Client: The target is a Sphingomonas UspA domain-containing protein: MYKHLLLASDGTRESLVTLREGALIAKRFEATAHLLIIDPETASTRIAESHCAVERSAHSRELLDLGLSRLRQLGVKSTGELLRGEPVRLISERVGPLGIDLVVLGHRRQSFLDRWWSGANGGYIVDNVACSVLVVRDTISDEEFNCHLAAASAG

My starting minibinder is: MEEKLRKLREYLEMMNAEILREAFYLFPEAVYYANDGLDEENYRLMDMFDEAEGDDAKRREIFVEAVLHNAVLFDSQWNVFEAELRKLAGL

This is the structural model for those sequences.
């Protein structure tokens, strides 16, 4: 059904944790996964930037490598990319060339974290991509996810 | 720190409800990126801010409480944050 997933993250551990559901979906459909980490370059990220002792791009690279390692441990064929810019635009530009048929986004309980798909600054993601969009919630515990990782390794 | 809080309060008093909401979201979002997520107290404060819609005096109090909970980031990044606050206030 789905063959090529795009998993979009804002470059935080919290965001990457929510995408674990998308990783398991890719495994179940035997789909490829493209992990896209986007630094949104907003006023908020500028305020945050120098507080992080390591530059945000180095941190985002570490998270990208972690996410790709986890996808590979699950047996999911995967690629990754780190970009800076407006998330809706960047995601929509990647969907066509990569043949993406499902975009997976994390949902948070606070409205500012939903801007990626709620249209706050550039229109809704569903209006800007020609594929299905899945919004996932943080429902998978560390223990549950680690069980999936262990099962994939044993198999 | 006290001088930065005094200036913050002055900026917030200049803001109508829409601008105050926009200014508030800048700060917990910055905390989110700086700390790789938010703790439960930050989420509680954001809920309180949303629930206080229509009461700008209460919202300003909640904003100051959020700043005090994240004082290290506020103090270290004040110059960048102040520049954004000034833009929002039309200064």
């Amino acid at each position: 059904m789905y063959k090529h997933l795009l998993l979009a993250s804002d470059g935080t551990r919290e965001s990457l944790v929510t995408l674990r559901e998308g990783a398991l979906i890719a495994k179940r459909f035997e789909a490829t996964a493209h992990l896209l980490i986007i630094d949104p370059e907003t006023a908020s990220t500028r305020i945050a930037e120098s507080h992080c002792a390591v530059e945000r791009s180095a941190h985002s690279r570490e998270l990208l490598d972690l996410g790709l390692s986890r996808l590979r441990q699950l047996g999911v064929k995967s690629t990754g990319e780190l970009l800076r810019g407006e998330p809706v635009r960047l995601i929509s530009e990647r969907v066509g060339p990569l043949g993406i048929d499902l975009v997976v986004l994390g949902h948070r309980r606070q409205s500012f974290l939903d801007r990626w798909w709620s249209g706050a600054n550039g229109g809704y993601i569903v209006d800007n991509v020609a594929c299905s969009v899945l919004v996932v919630r943080d429902t998978i515990s560390d223990e549950e996810f680690n069980c999936h990782l262990a099962a994939a390794s044993a198999g | 720190m006290e001088e930065k809080l005094r200036k913050l309060r002055e900026y917030l008093e200049m803001m109508n409800a829409e601008i105050l909401r926009e200014a508030f979201y800048l700060f917990p979002e910055a905390v989110y990126y700086a700390n790789d997520g938010l703790d439960e107290e930050n989420y509680r404060l954001m809920d309180m801010f949303d629930e206080a819609e229509g009461d700008d005096a209460k919202r300003r109090e909640i904003f100051v409480e959020a700043v005090l909970h994240n004082a290290v980031l506020f103090d270290s990044q004040w110059n960048v944050f102040e520049a954004e606050l000034r833009k929002l206030a039309g200064l």

Where does it sit?

Consultant: Binder helices 2 and 5 lie against the target's A43–H51 stretch. Helix 2 and the following loop also reach target D10–E14, while helices 2 and 3 meet target R109–R115. All structures and binding effects here are computed predictions, not experimental measurements.

Client: What about P28M? The binder's proline only grazes target F112.

Consultant: It is predicted to be neutral, so the starting design remains the incumbent, our best so far. Methionine also just brushes F112, apparently adding little.

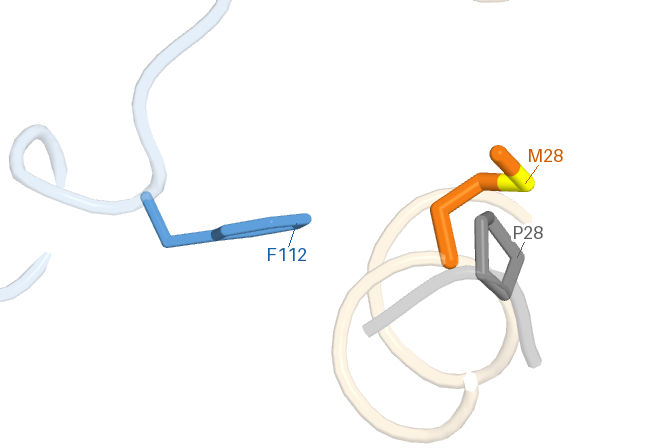
P28M beside target F112, with the old side chain gray, the new one orange and target residues blue. These views use one predicted model apiece and draw its polar contacts as dashes; the text goes by what most predictions agree on, which may be fewer bonds.

Client: And E29I/F81S? Binder E29 contacts target S44 and F112 and pairs with R115; binder F81 rests on target I47.

Consultant: The pair is predicted to be severely damaging. No reliable pose emerges. Losing both a salt bridge and aromatic packing could explain that, but their effects cannot be separated.

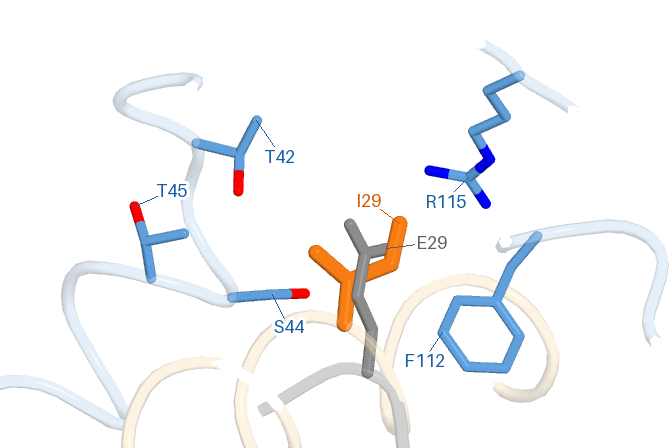
E29I overlaid on the earlier pose, near target S44, F112 and R115.

Client: E40K reverses a charge paired with target R109. What happens?

Consultant: It is predicted to be tolerated, but is not kept. Lysine finds no lasting partner, suggesting that this salt bridge is dispensable.

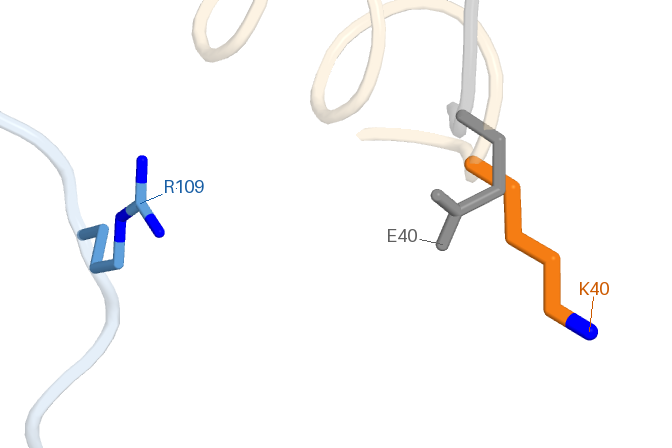
E40K with target R109.

Client: Q77A removes a glutamine that touches target I47 and hydrogen-bonds to S50.

Consultant: That is predicted to strengthen binding, and becomes the incumbent. Alanine retains the I47 contact, and binder V80 now meets target S50. A smaller side chain may let the helices settle together.

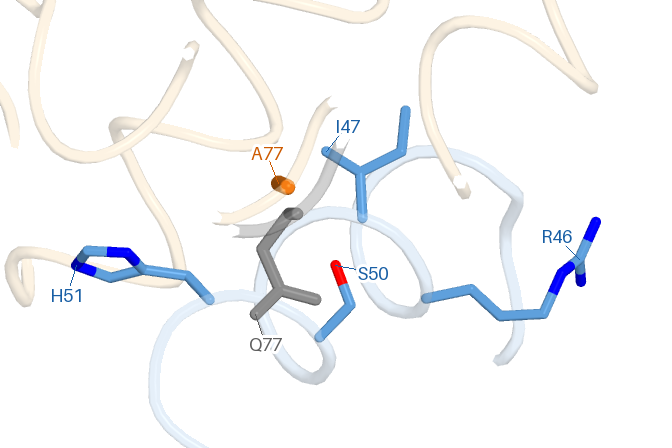
Q77A among target R46, I47, S50 and H51.

Client: What of L26I, where the binder backbone hydrogen-bonds to target S44?

Consultant: Predicted binding is about unchanged, so leucine stays. Isoleucine preserves that bond and touches target A43, while binder E29 loses its salt bridge, perhaps an even trade.

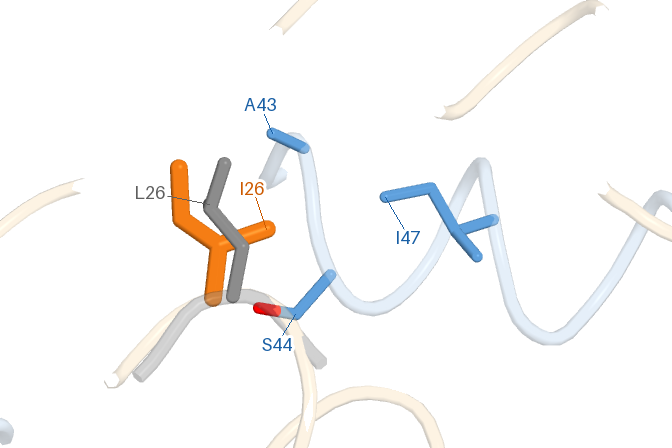
L26I near target A43, S44 and I47.

Client: In E29R/Y32G, the glutamate pairs with target R115, and the tyrosine hydrogen-bonds to target D10 and T12.

Consultant: This variant is far less likely to bind, by the model. Arginine puts positive charge beside target R115, and glycine scarcely reaches T12. Repulsion and the missing ring probably both matter.

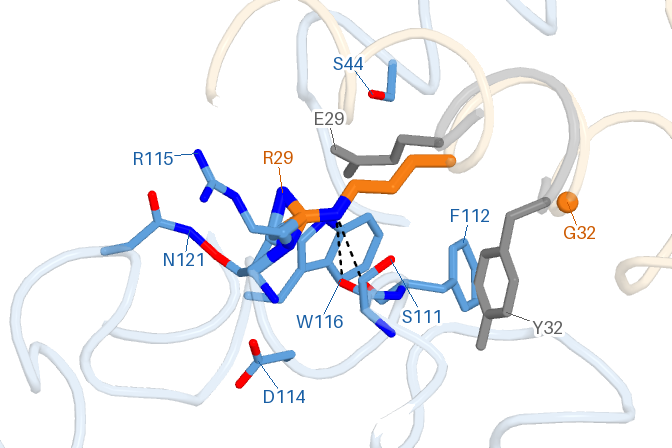
E29R/Y32G with target S44, S111, F112 and R115.

Client: And D36G? This loop aspartate hydrogen-bonds to target H59 and the R13 backbone, and pairs with R13's charge.

Consultant: It is predicted to weaken binding. Glycine holds no steady contact, so the carboxylate seems to anchor the loop.

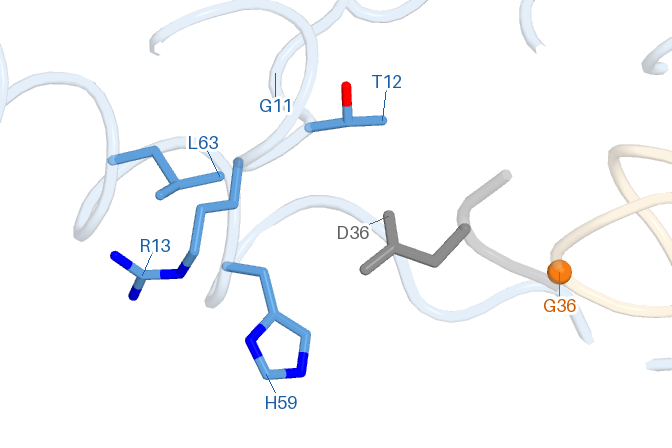
D36G beside target T12, R13 and H59.

Client: How does P28M/L73F fare? The proline skims target F112, and the leucine lies against target H51.

Consultant: This round is predicted to be beneficial, and both edits carry forward. Phenylalanine spans target I47, A48 and H51, while methionine remains peripheral. Since P28M alone looks neutral, the ring's broader coverage is the likely cause.

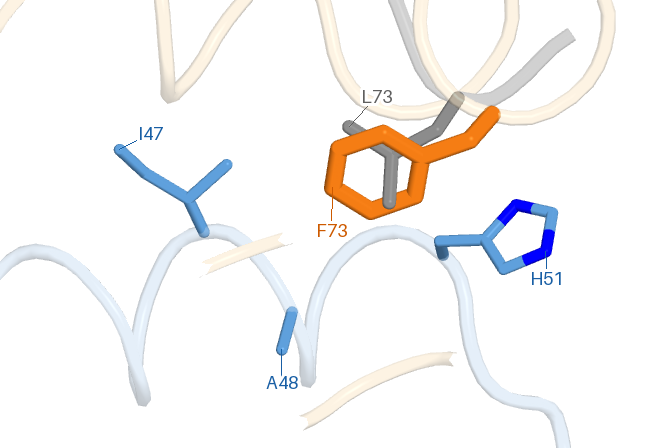
L73F against target I47, A48 and H51.

Client: Now L26G/E84Y. Both old residues touch target A43 and I47; the leucine also meets target S44, and the glutamate pairs with target R46.

Consultant: Together they are predicted to stabilize the complex, giving a new incumbent. Glycine's backbone hydrogen-bonds to S44, tyrosine covers A43 and I47, and binder E22 gains a salt bridge to target R115. A ring may suit that nonpolar patch better than a charge, though neither edit is isolated.

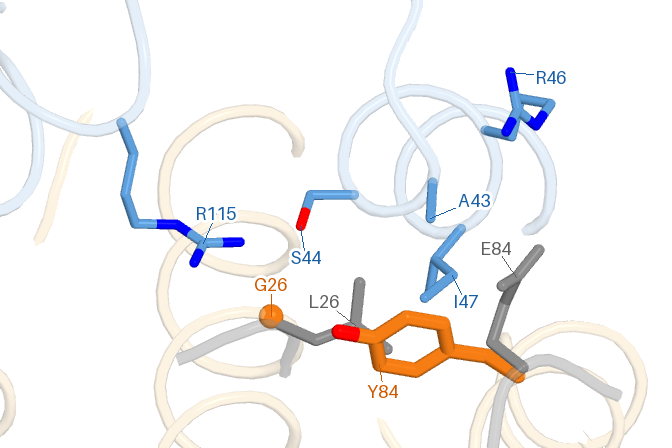
L26G/E84Y with target A43, S44, R46, I47 and R115.

Client: G26T adds a side chain where only the backbone bonds to target S44. Does it matter?

Consultant: The predicted effect is neutral, and glycine stays. Threonine keeps the bond, touches target A43 and hydrogen-bonds to target R115, so extra contacts need not bring a gain.

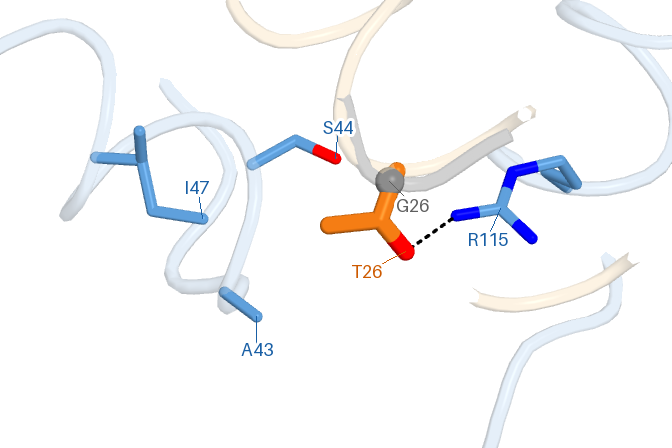
G26T near target A43, S44 and R115.

Client: What about Y33R/D36V? The tyrosine nestles among target D10, T12, T45 and R56; the aspartate bonds to target R13, E14 and H59.

Consultant: These are predicted to be strongly deleterious. Arginine forms a salt bridge with D10, but valine has no stable partner, and binder Y32 loses its hydrogen bond to D10. One new charge pair seemingly cannot replace that network.

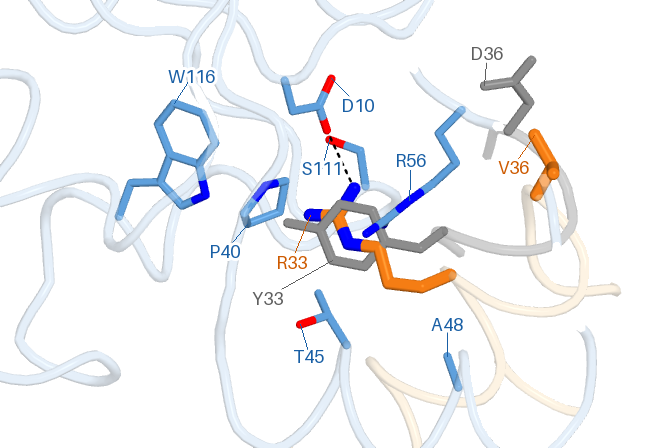
Y33R/D36V with target D10, P40, T45 and R56.

Client: Y84F removes just the hydroxyl from the ring on target A43 and I47.

Consultant: By the model, that is less likely to bind. Phenylalanine touches the same residues, so local contacts do not explain it. Elsewhere, binder E22 loses its bridge to target R115 and binder E29 its hydrogen bond to target S44, possibly reflecting a shifted pose.

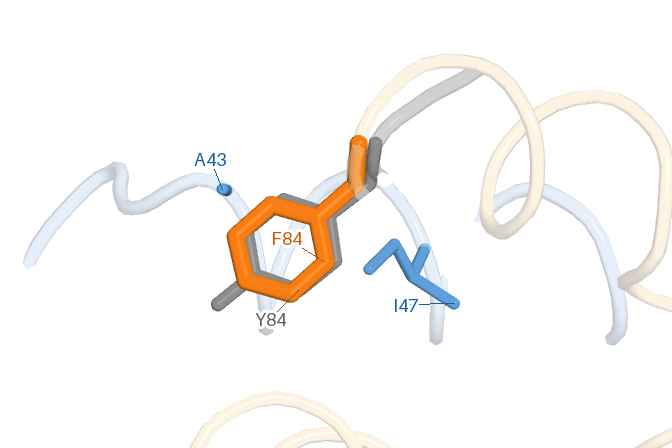
Y84F against target A43 and I47.

Client: And G37S/A77E? The glycine hardly reaches target E14, and the alanine now only brushes target I47, S50 and H51.

Consultant: They are predicted to destabilize the complex greatly. Serine meets E14 and glutamate hydrogen-bonds to S50 and H51, but binder F73 and F81 lose contact with target A48 and I47, respectively. The longer, charged side chain may displace helix 5, although serine could contribute.

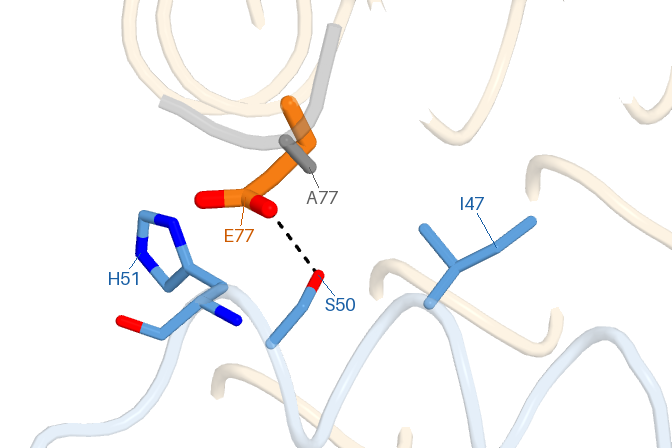
A77E beside target I47, S50 and H51.

Client: D50W/Y84W replaces an aspartate paired with target R109 and the tyrosine on target A43 and I47.

Consultant: Binding is predicted to weaken. Binder W50 trades the salt bridge for contact with target Q110, while W84 covers the same patch as tyrosine. The distant contacts lost with Y84F disappear again, hinting that these rings are not interchangeable, but either edit could be responsible.

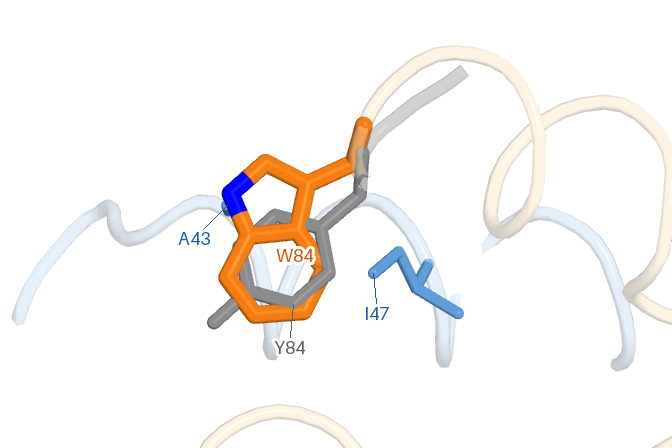
Y84W against target A43 and I47.

Client: What of Y33S/E40K? The tyrosine contacts target D10, T12, T45 and R56, and the glutamate now pairs with target R108.

Consultant: That combination is predicted to be highly damaging. Serine offers only a hydrogen bond to R56, and lysine has no steady partner. Because E40K looks tolerated in an earlier round, the lost ring is the likelier cause.

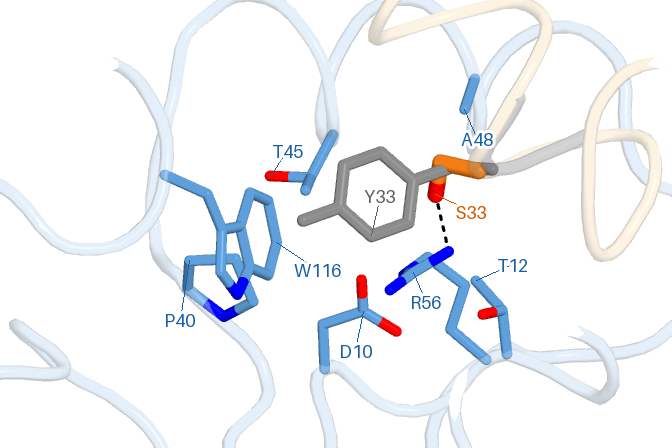
Y33S among target D10, T12, T45 and R56.

Client: And D36G/V80A? The aspartate holds target R13 and H59, and the valine rests on target I47 and S50.

Consultant: The model makes this much less likely to bind. Glycine retains only a backbone bond to target E14, and alanine loses S50. D36G is already unfavorable alone, and thinner helix 5 packing may compound it.

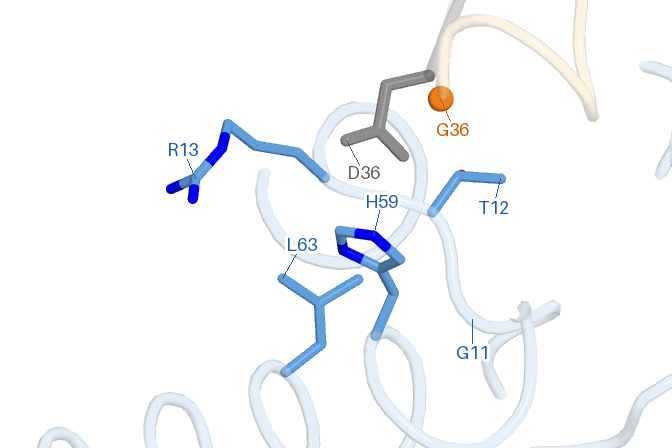
D36G with target T12, R13, H59 and L63.

Client: Which design comes out best?

Consultant: The incumbent carrying L26G/P28M/L73F/Q77A/E84Y, which has a confidently modelled interface and is predicted to be far more likely to bind than the start: MEEKLRKLREYLEMMNAEILREAFYGFMEAVYYANDGLDEENYRLMDMFDEAEGDDAKRREIFVEAVLHNAVFFDSAWNVFEAYLRKLAGL

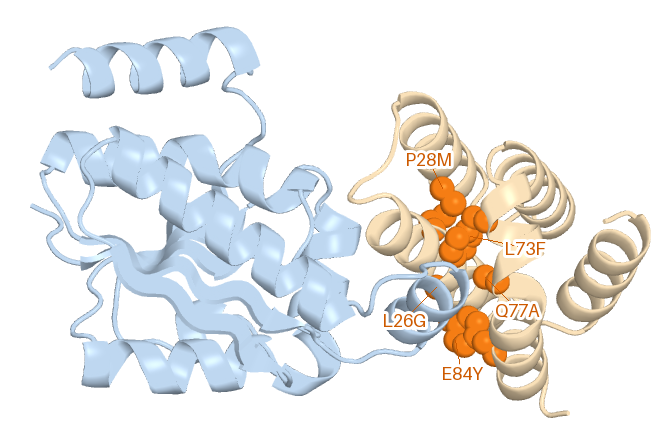
The final complex, with the target pale blue, the binder pale orange and side chains that differ from the start as orange spheres.

Client: So what does this target want from a binder?

Consultant: The predictions favor binder Y32, Y33 and D36 around target D10–E14, supplying rings for packing and a carboxylate for hydrogen bonds. Along target A43–H51, they favor the largely nonpolar face of binder F73, V80, F81 and Y84, with a small alanine at 77 and tyrosine over phenylalanine at 84. Acidic binder residues E22, E29, D47 and D50 complement target R115 and R109, while binder positions 26, 28 and 40 appear more forgiving.

The predictions argue against shrinking the helix 2 tyrosines, removing the loop aspartate, placing positive charge beside target R115, or putting a long, charged side chain at binder position 77, though most of those warnings rest on paired edits.